Student: A glutamate sits among tyrosines on a helix of our target, the replication control protein PrgN. How does the nanobody meet it?

Target: MRIKNYVYSHAINAFIIGYLGMSVEVFCELYNFKQGTLSSWVTREREVADLPVSFLYALSLAAGEPMDQVYNRLCVYEEEYKNYRKLASKKKKKYLDTE

Starting nanobody: EVQLVESGGGVVQPGGSLRLSCAASGFTFEFYAMYWYRQAAGIERELIAAIDFKGNADYVDSVKGRFTISRDNSENTMYLQMNSLRAEDTGLYYCARPFGIVDHVDDPDLIRSWGQGTLVTVSS

In silico complex, binder last:
Amino acid sequence: MRIKNYVYSHAINAFIIGYLGMSVEVFCELYNFKQGTLSSWVTREREVADLPVSFLYALSLAAGEPMDQVYNRLCVYEEEYKNYRKLASKKKKKYLDTE
Amino acid sequence: EVQLVESGGGVVQPGGSLRLSCAASGFTFEFYAMYWYRQAAGIERELIAAIDFKGNADYVDSVKGRFTISRDNSENTMYLQMNSLRAEDTGLYYCARPFGIVDHVDDPDLIRSWGQGTLVTVSS
Repeated sequence: MRIKNYVYSHAINAFIIGYLGMSVEVFCELYNFKQGTLSSWVTREREVADLPVSFLYALSLAAGEPMDQVYNRLCVYEEEYKNYRKLASKKKKKYLDTE
Repeated sequence: EVQLVESGGGVVQPGGSLRLSCAASGFTFEFYAMYWYRQAAGIERELIAAIDFKGNADYVDSVKGRFTISRDNSENTMYLQMNSLRAEDTGLYYCARPFGIVDHVDDPDLIRSWGQGTLVTVSS
């Protein structure tokens, strides 16, 4: 089995890499985005609601899906990352309390 | 409320077949990869098969070629077809929903939701 223990740190990475199966570099070249701009969104944790409409449209073209479905999928991924962060924070606190 | 309900387990002779189902509700099933885990007595749960939201399947070596994972997004259901069953396949079989932002994970800590399990017994 090709098991990869990987957690996407932002909804846009989960969408492009996980769902589309595309590197961010290739996506940016195909749809005329600067890779540094997307990297900044990830590192600064830009909310899905604040992403440019032009970016959502590019995802829609790449996925072959309507923009509302793209937005809904991104929102689910964003909430899932927030829930994952809460779980990770609780585990760190638990381990610290046992020392 | 998220629910995962496994069915299709039973007693079967070696070389036999079973088809497991996992009925899902309470979340947008098509947005998630889904997993089958199994647990033999005295052993931790192990990942045996995964299917992504596009229907791409992956398996551990011990079941590859014998088991087939599939999904029907219109029925919110995942399946495991188990052929050429062996005694070592005996155990509780769980369907599992990971966090939606994970990719091919064998760490049970990254599973958000578990079913109750369905028992498969392979015995002569």

Tutor: Numbering sequentially along each chain, that is target Glu80, contacted by binder Tyr32, Gly100, Ile101 and Arg112. The binder's CDR3 loop also pairs backbone to backbone with the target's N-terminal stretch, while CDR1 rests on target Arg73 and Val76, and CDR2 reaches target Tyr19. Every structure and effect here comes from computational prediction, not measurement.

Student: What if we change binder Tyr32 to His and Asp109 to Gly?

Tutor: Predicted affinity falls. In CDR1, histidine loses the hydrogen bond to target Glu80 and the contact with Val76. In CDR3, glycine gives up a salt bridge to target Lys91. New salt bridges from binder Arg97 and Asp107 apparently cannot compensate, and either change could be responsible.

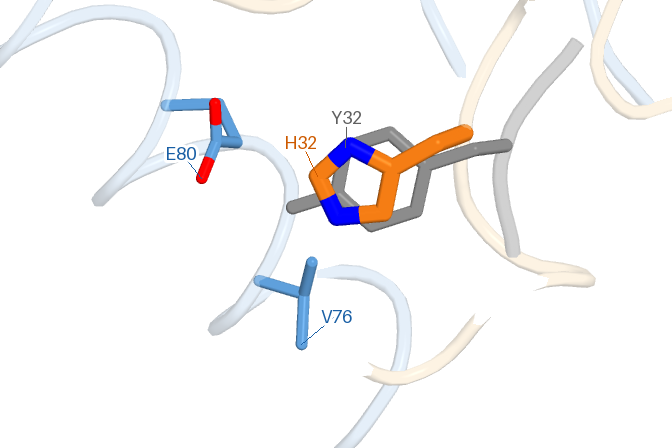
Tyr32 to His beside target Val76 and Glu80, with the old side chain gray, the new orange and the target blue. Each close-up shows one of several predicted models, with close polar atoms joined by dashes; the discussion ignores those that don't recur across predictions.

Student: And Val105 to Thr, in CDR3?

Tutor: Predicted affinity holds level. Valine only grazes the target, whereas threonine hydrogen-bonds to target Asn5. That bond may merely replace one to water. The starting design remains the baseline.

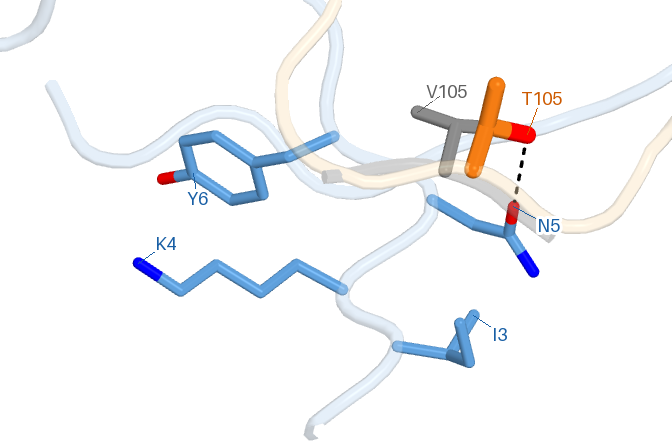
Val105 to Thr near target Ile3, Lys4, Asn5 and Tyr6.

Student: How about Phe31 to Leu with Asp107 to Glu?

Tutor: This candidate underperforms in silico. In the baseline, CDR1's Phe31 lies against target Arg73 and Val76, while CDR3's Asp107 hardly reaches target Asn5. The candidate cannot be placed reliably, so its contacts offer no explanation.

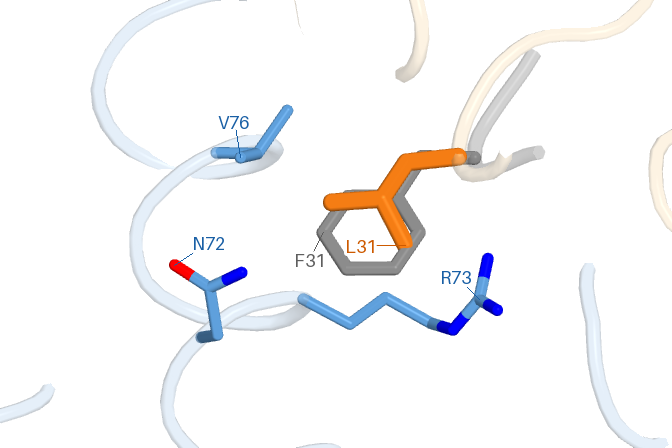
Phe31 to Leu near target Asn72, Arg73 and Val76.

Student: What does Tyr59 to Ala do?

Tutor: It is predicted to bind about as well, and the baseline stays. This CDR2 position loses its backbone hydrogen bond to target Met1, which suggests that bond contributes little.

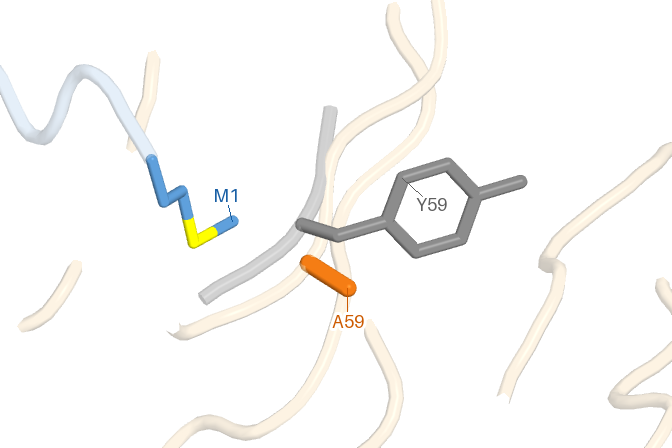
Tyr59 to Ala beside target Met1.

Student: And Phe53 to Tyr, also in CDR2?

Tutor: It ties in silico and is not kept. The ring still rests on target Tyr19, and new hydrogen bonds to the backbone of target Gly18 and Tyr19 bring no evident benefit.

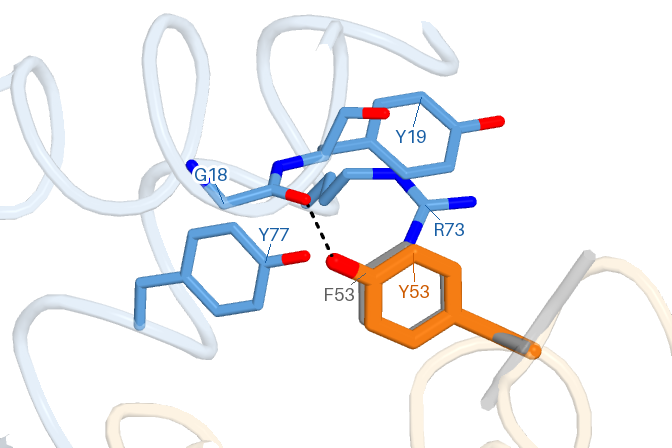
Phe53 to Tyr near target Gly18, Tyr19, Arg73 and Tyr77.

Student: What about its neighbor, Lys54 to Thr?

Tutor: Predicted affinity is essentially unchanged, so lysine stays. A hydrogen bond to the backbone of target Tyr19 gives way to packing against that residue, apparently an even trade.

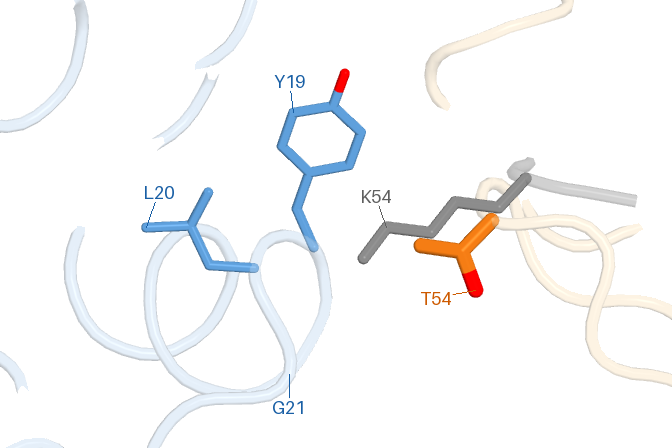
Lys54 to Thr near target Tyr19, Leu20 and Gly21.

Student: Suppose we change Phe31 to Tyr.

Tutor: Predicted affinity rises, and this becomes the baseline. The ring keeps target Arg73 and Val76 and now reaches Asn72, so the hydroxyl plausibly extends the fit toward a polar edge. Elsewhere, binder Asp103 gains a salt bridge to target Lys4.

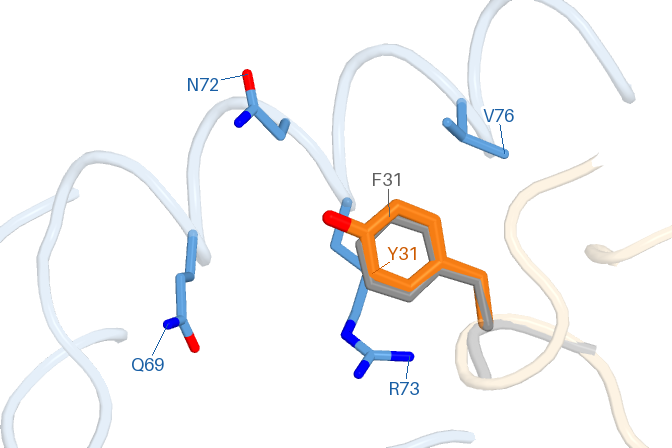
Phe31 to Tyr near target Gln69, Asn72, Arg73 and Val76.

Student: And Gly100 to Ala, in CDR3?

Tutor: It outperforms in silico and joins Tyr31 in the baseline. Alanine keeps the backbone hydrogen bond to target Glu80 and adds packing against Tyr77 and Glu80, although binder Tyr32 loses target Val76. The methyl probably fills a small gap and may steady the loop.

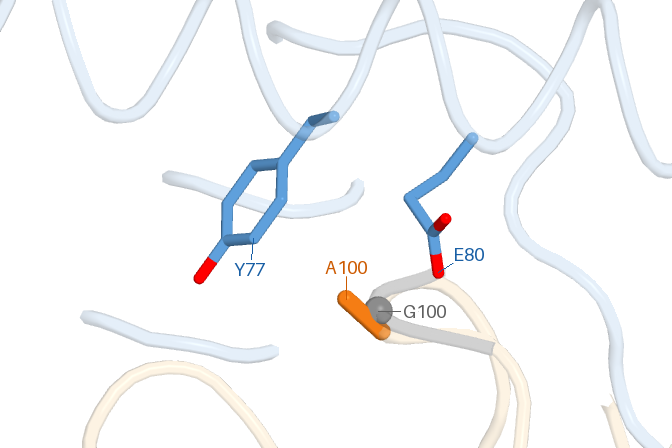
Gly100 to Ala beside target Tyr77 and Glu80.

Student: What about Ala50 to Tyr with Ile101 to Leu?

Tutor: The pair is predicted to bind worse. In CDR2, tyrosine leans on target Met1, which alanine only brushes. In CDR3, leucine keeps isoleucine's contacts with target Tyr77, Glu80 and Tyr81 and adds packing with Tyr8 and Ala14. However, binder Phe99 loses target Glu80 and binder His104 loses target Met1, so the new shapes may displace their neighbors.

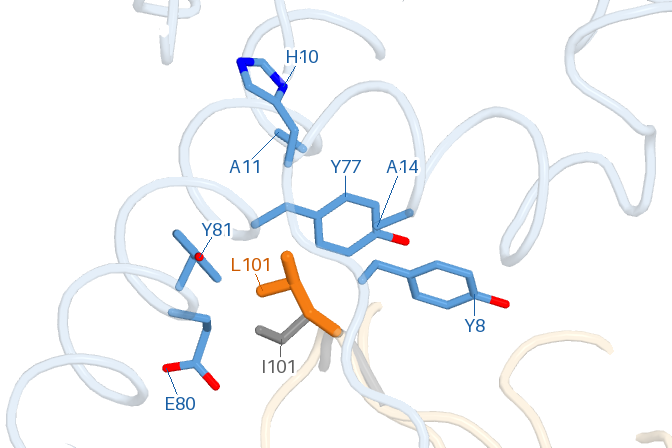
Ile101 to Leu among target Tyr8, Ala14, Tyr77, Glu80 and Tyr81.

Student: How does Tyr31 to Gln fare?

Tutor: Predicted affinity falls. Glutamine only skims target Arg73 and Val76, presumably because it lacks the broad, flat face that tyrosine lays against them.

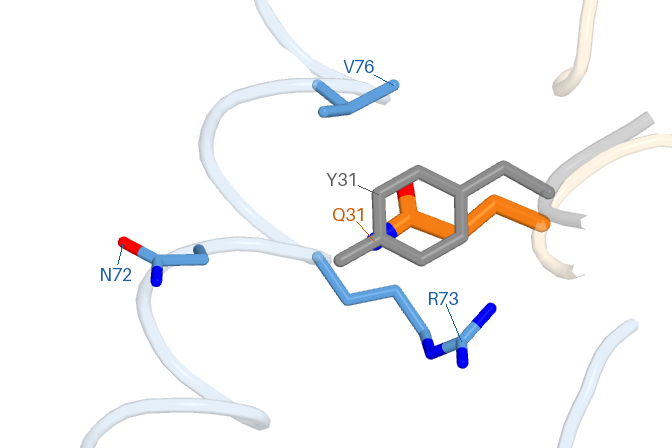
Tyr31 to Gln near target Asn72, Arg73 and Val76.

Student: And Tyr31 to Pro?

Tutor: It is predicted to bind far worse. Proline loses target Val76, scarcely meets Arg73 and may distort the loop. Binder Glu30 gains a salt bridge to target Arg73, but CDR3 loses contacts with target Lys4 and Met1.

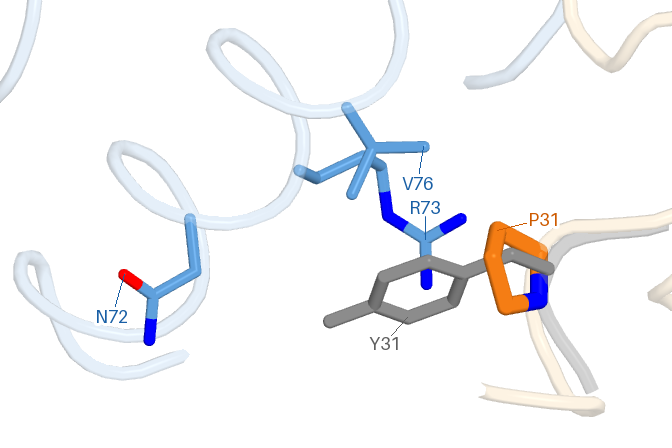
Tyr31 to Pro near target Asn72, Arg73 and Val76.

Student: What happens with Ile101 to Trp?

Tutor: It underperforms in silico. Tryptophan reaches target Tyr6, Val7 and Tyr84, but loses Tyr77 and the backbone pairing with Tyr8. Binder Asp103 also loses its salt bridge. The rigid double ring is probably too bulky to preserve the loop's alignment.

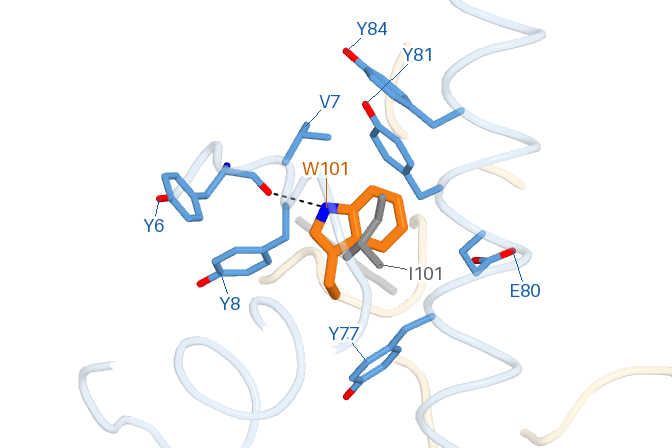
Ile101 to Trp among target Tyr6, Val7, Tyr8, Tyr77 and Tyr84.

Student: What does Val105 to Thr do on the present baseline?

Tutor: Again predicted affinity holds steady, and valine stays. Both side chains touch target Asn5, and threonine's extra hydrogen bond to it makes no clear difference.

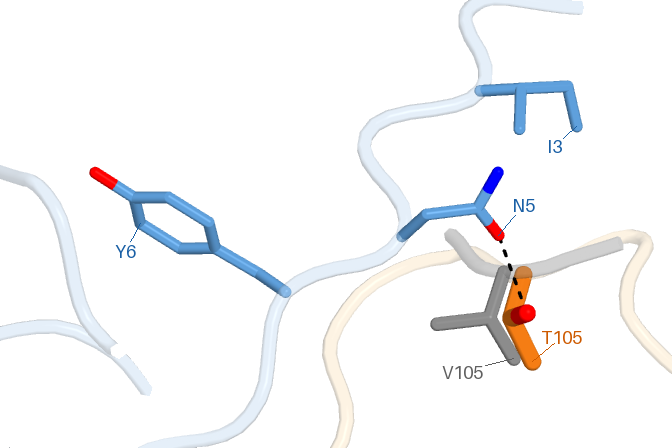
Val105 to Thr near target Ile3, Asn5 and Tyr6.

Student: And Ile101 to Thr with Asp109 to Leu?

Tutor: Predicted affinity falls. The smaller, more polar threonine keeps the backbone pairing and touches target Ala14 and Tyr77, but lets go of Glu80 and Tyr81. Leucine forfeits the salt bridge to target Lys91. Either loss could matter.

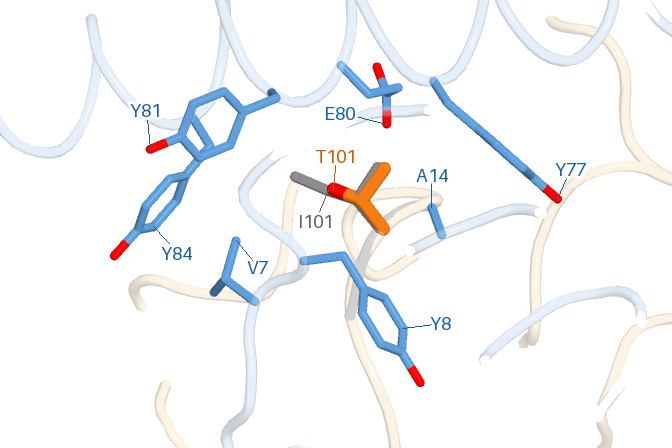
Ile101 to Thr among target Tyr8, Ala14, Tyr77, Glu80 and Tyr81.

Student: How about Lys54 to Val with Ile101 to Val?

Tutor: This candidate is predicted to bind worse. Val54 sits more closely on target Tyr19 and Val101 keeps isoleucine's partners, so the local contacts explain little. Losses elsewhere may contribute: binder Tyr59 and His104 lose contacts with target Met1, and binder Phe99 with target Glu80.

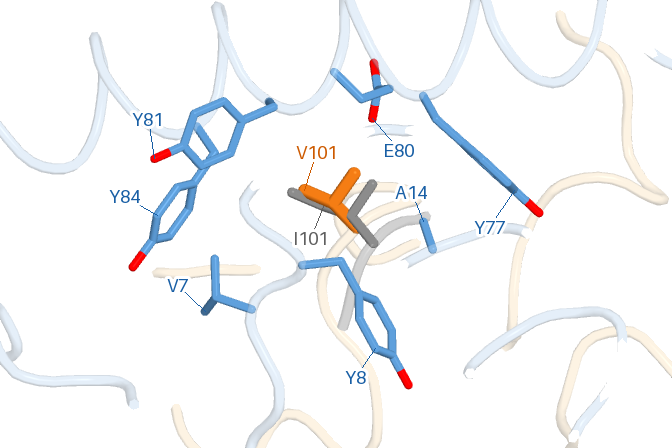
Ile101 to Val among target Tyr8, Tyr77, Glu80 and Tyr81.

Student: Suppose we change Tyr32 to Phe.

Tutor: It matches the baseline in silico and is not adopted. The hydrogen bond to target Glu80 disappears, while the ring still touches Glu80 and regains Val76. The hydroxyl seems dispensable.

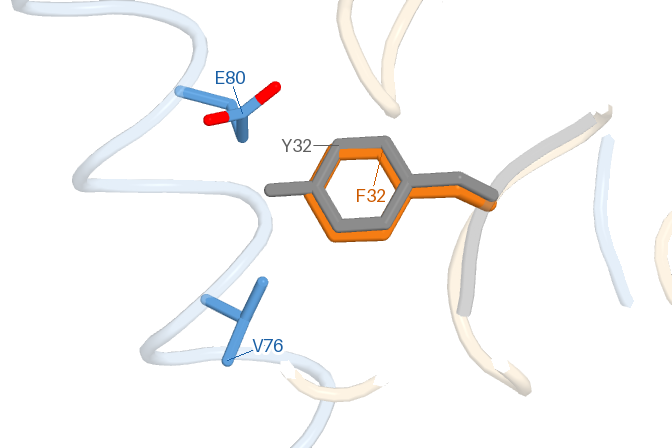
Tyr32 to Phe beside target Val76 and Glu80.

Student: And Pro108 to Arg, in CDR3?

Tutor: Predicted affinity falls. Neither residue contacts the target consistently, so the cause may be indirect. Proline could be holding the loop's shape, and without it binder Asp103 loses its packing against target Lys4.

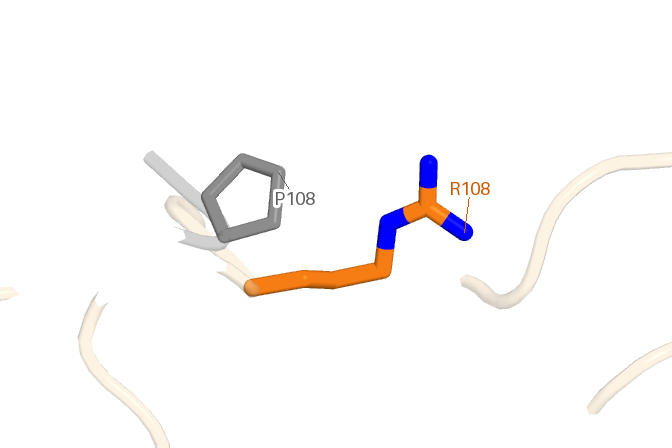
Pro108 to Arg, with no target residue close enough to draw.

Student: What about Val105 to Gly?

Tutor: It is predicted to bind much the same, leaving the baseline in place. Contact with target Asn5 fades, which suggests this side chain carries little of the interface.

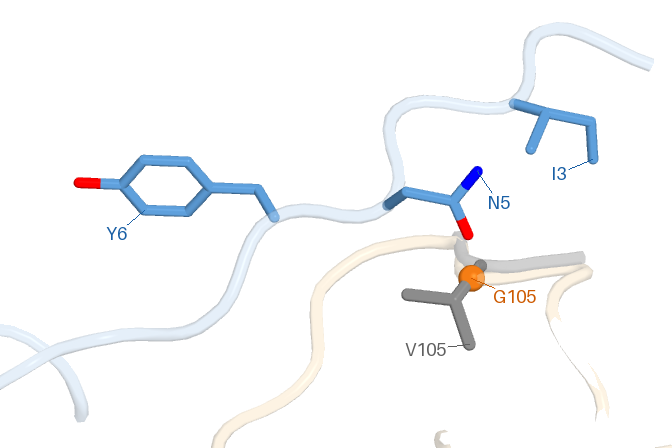
Val105 to Gly near target Ile3, Asn5 and Tyr6.

Student: And Phe53 to Gln with Ile101 to Met?

Tutor: Predicted affinity rises sharply, and both changes are kept. Glutamine stays against target Tyr19 and adds a hydrogen bond to Tyr77. Methionine preserves isoleucine's contacts, including the backbone pairing, and adds packing with target Tyr8 and Tyr84. Its flexible chain plausibly threads between the rings. Binder Tyr31, Tyr32 and Lys54 gain contacts too. Neither change appears alone, so the credit belongs to the pair.

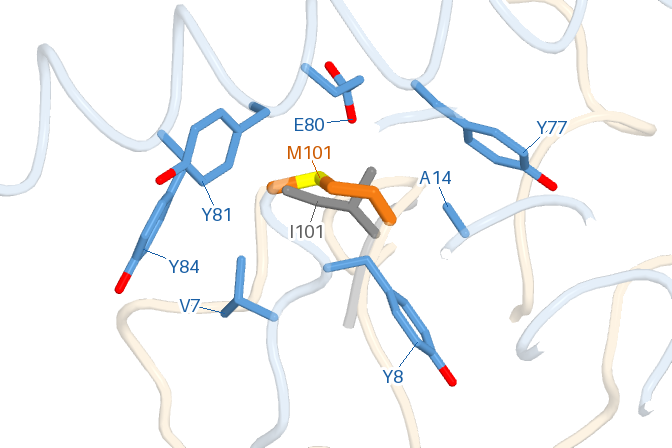
Ile101 to Met among target Tyr8, Tyr77, Glu80, Tyr81 and Tyr84.

Student: Which design is best overall?

Tutor: That candidate, which is predicted to bind far better than the start. It carries Phe31 to Tyr, Phe53 to Gln, Gly100 to Ala and Ile101 to Met.

Its sequence: EVQLVESGGGVVQPGGSLRLSCAASGFTFEYYAMYWYRQAAGIERELIAAIDQKGNADYVDSVKGRFTISRDNSENTMYLQMNSLRAEDTGLYYCARPFAMVDHVDDPDLIRSWGQGTLVTVSS

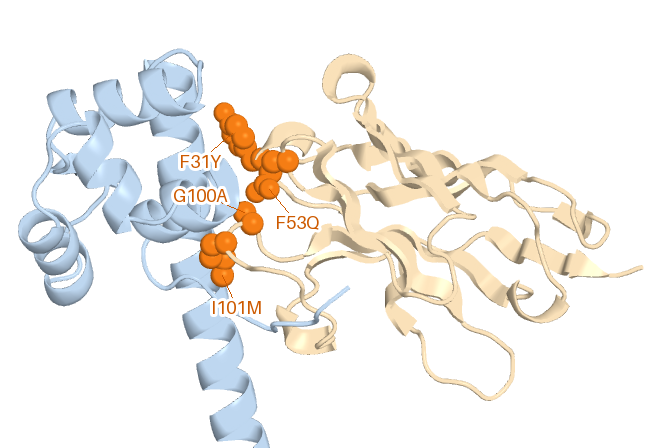
The final complex, with the target pale blue, the binder pale orange and side chains that differ from the start as orange spheres.

Student: So what does this target want from a binder?

Tutor: The predictions favor an aromatic ring at binder position 31, preferably tyrosine, lying over target Arg73 and Val76. They favor alanine over glycine at binder position 100, against target Tyr77 and Glu80. They also favor a flexible, hydrophobic methionine at 101 among the target's tyrosines, together with glutamine at 53 hydrogen-bonding to target Tyr77. Around these, the best design keeps CDR3 paired with the target's N-terminal backbone, and keeps salt bridges from binder Asp103, Asp109 and Arg112 to target Lys4, Lys91 and Glu80, respectively.

On the binder, position 32 accepts tyrosine or phenylalanine, and 54, 59 and 105 tolerate the single changes tried. The predictions disfavor removing the aromatic ring at 31, especially for proline, as well as tryptophan at 101 and arginine at 108. Replacing Asp109, or putting leucine, valine or threonine at 101, also merits caution, though those changes appear only alongside others.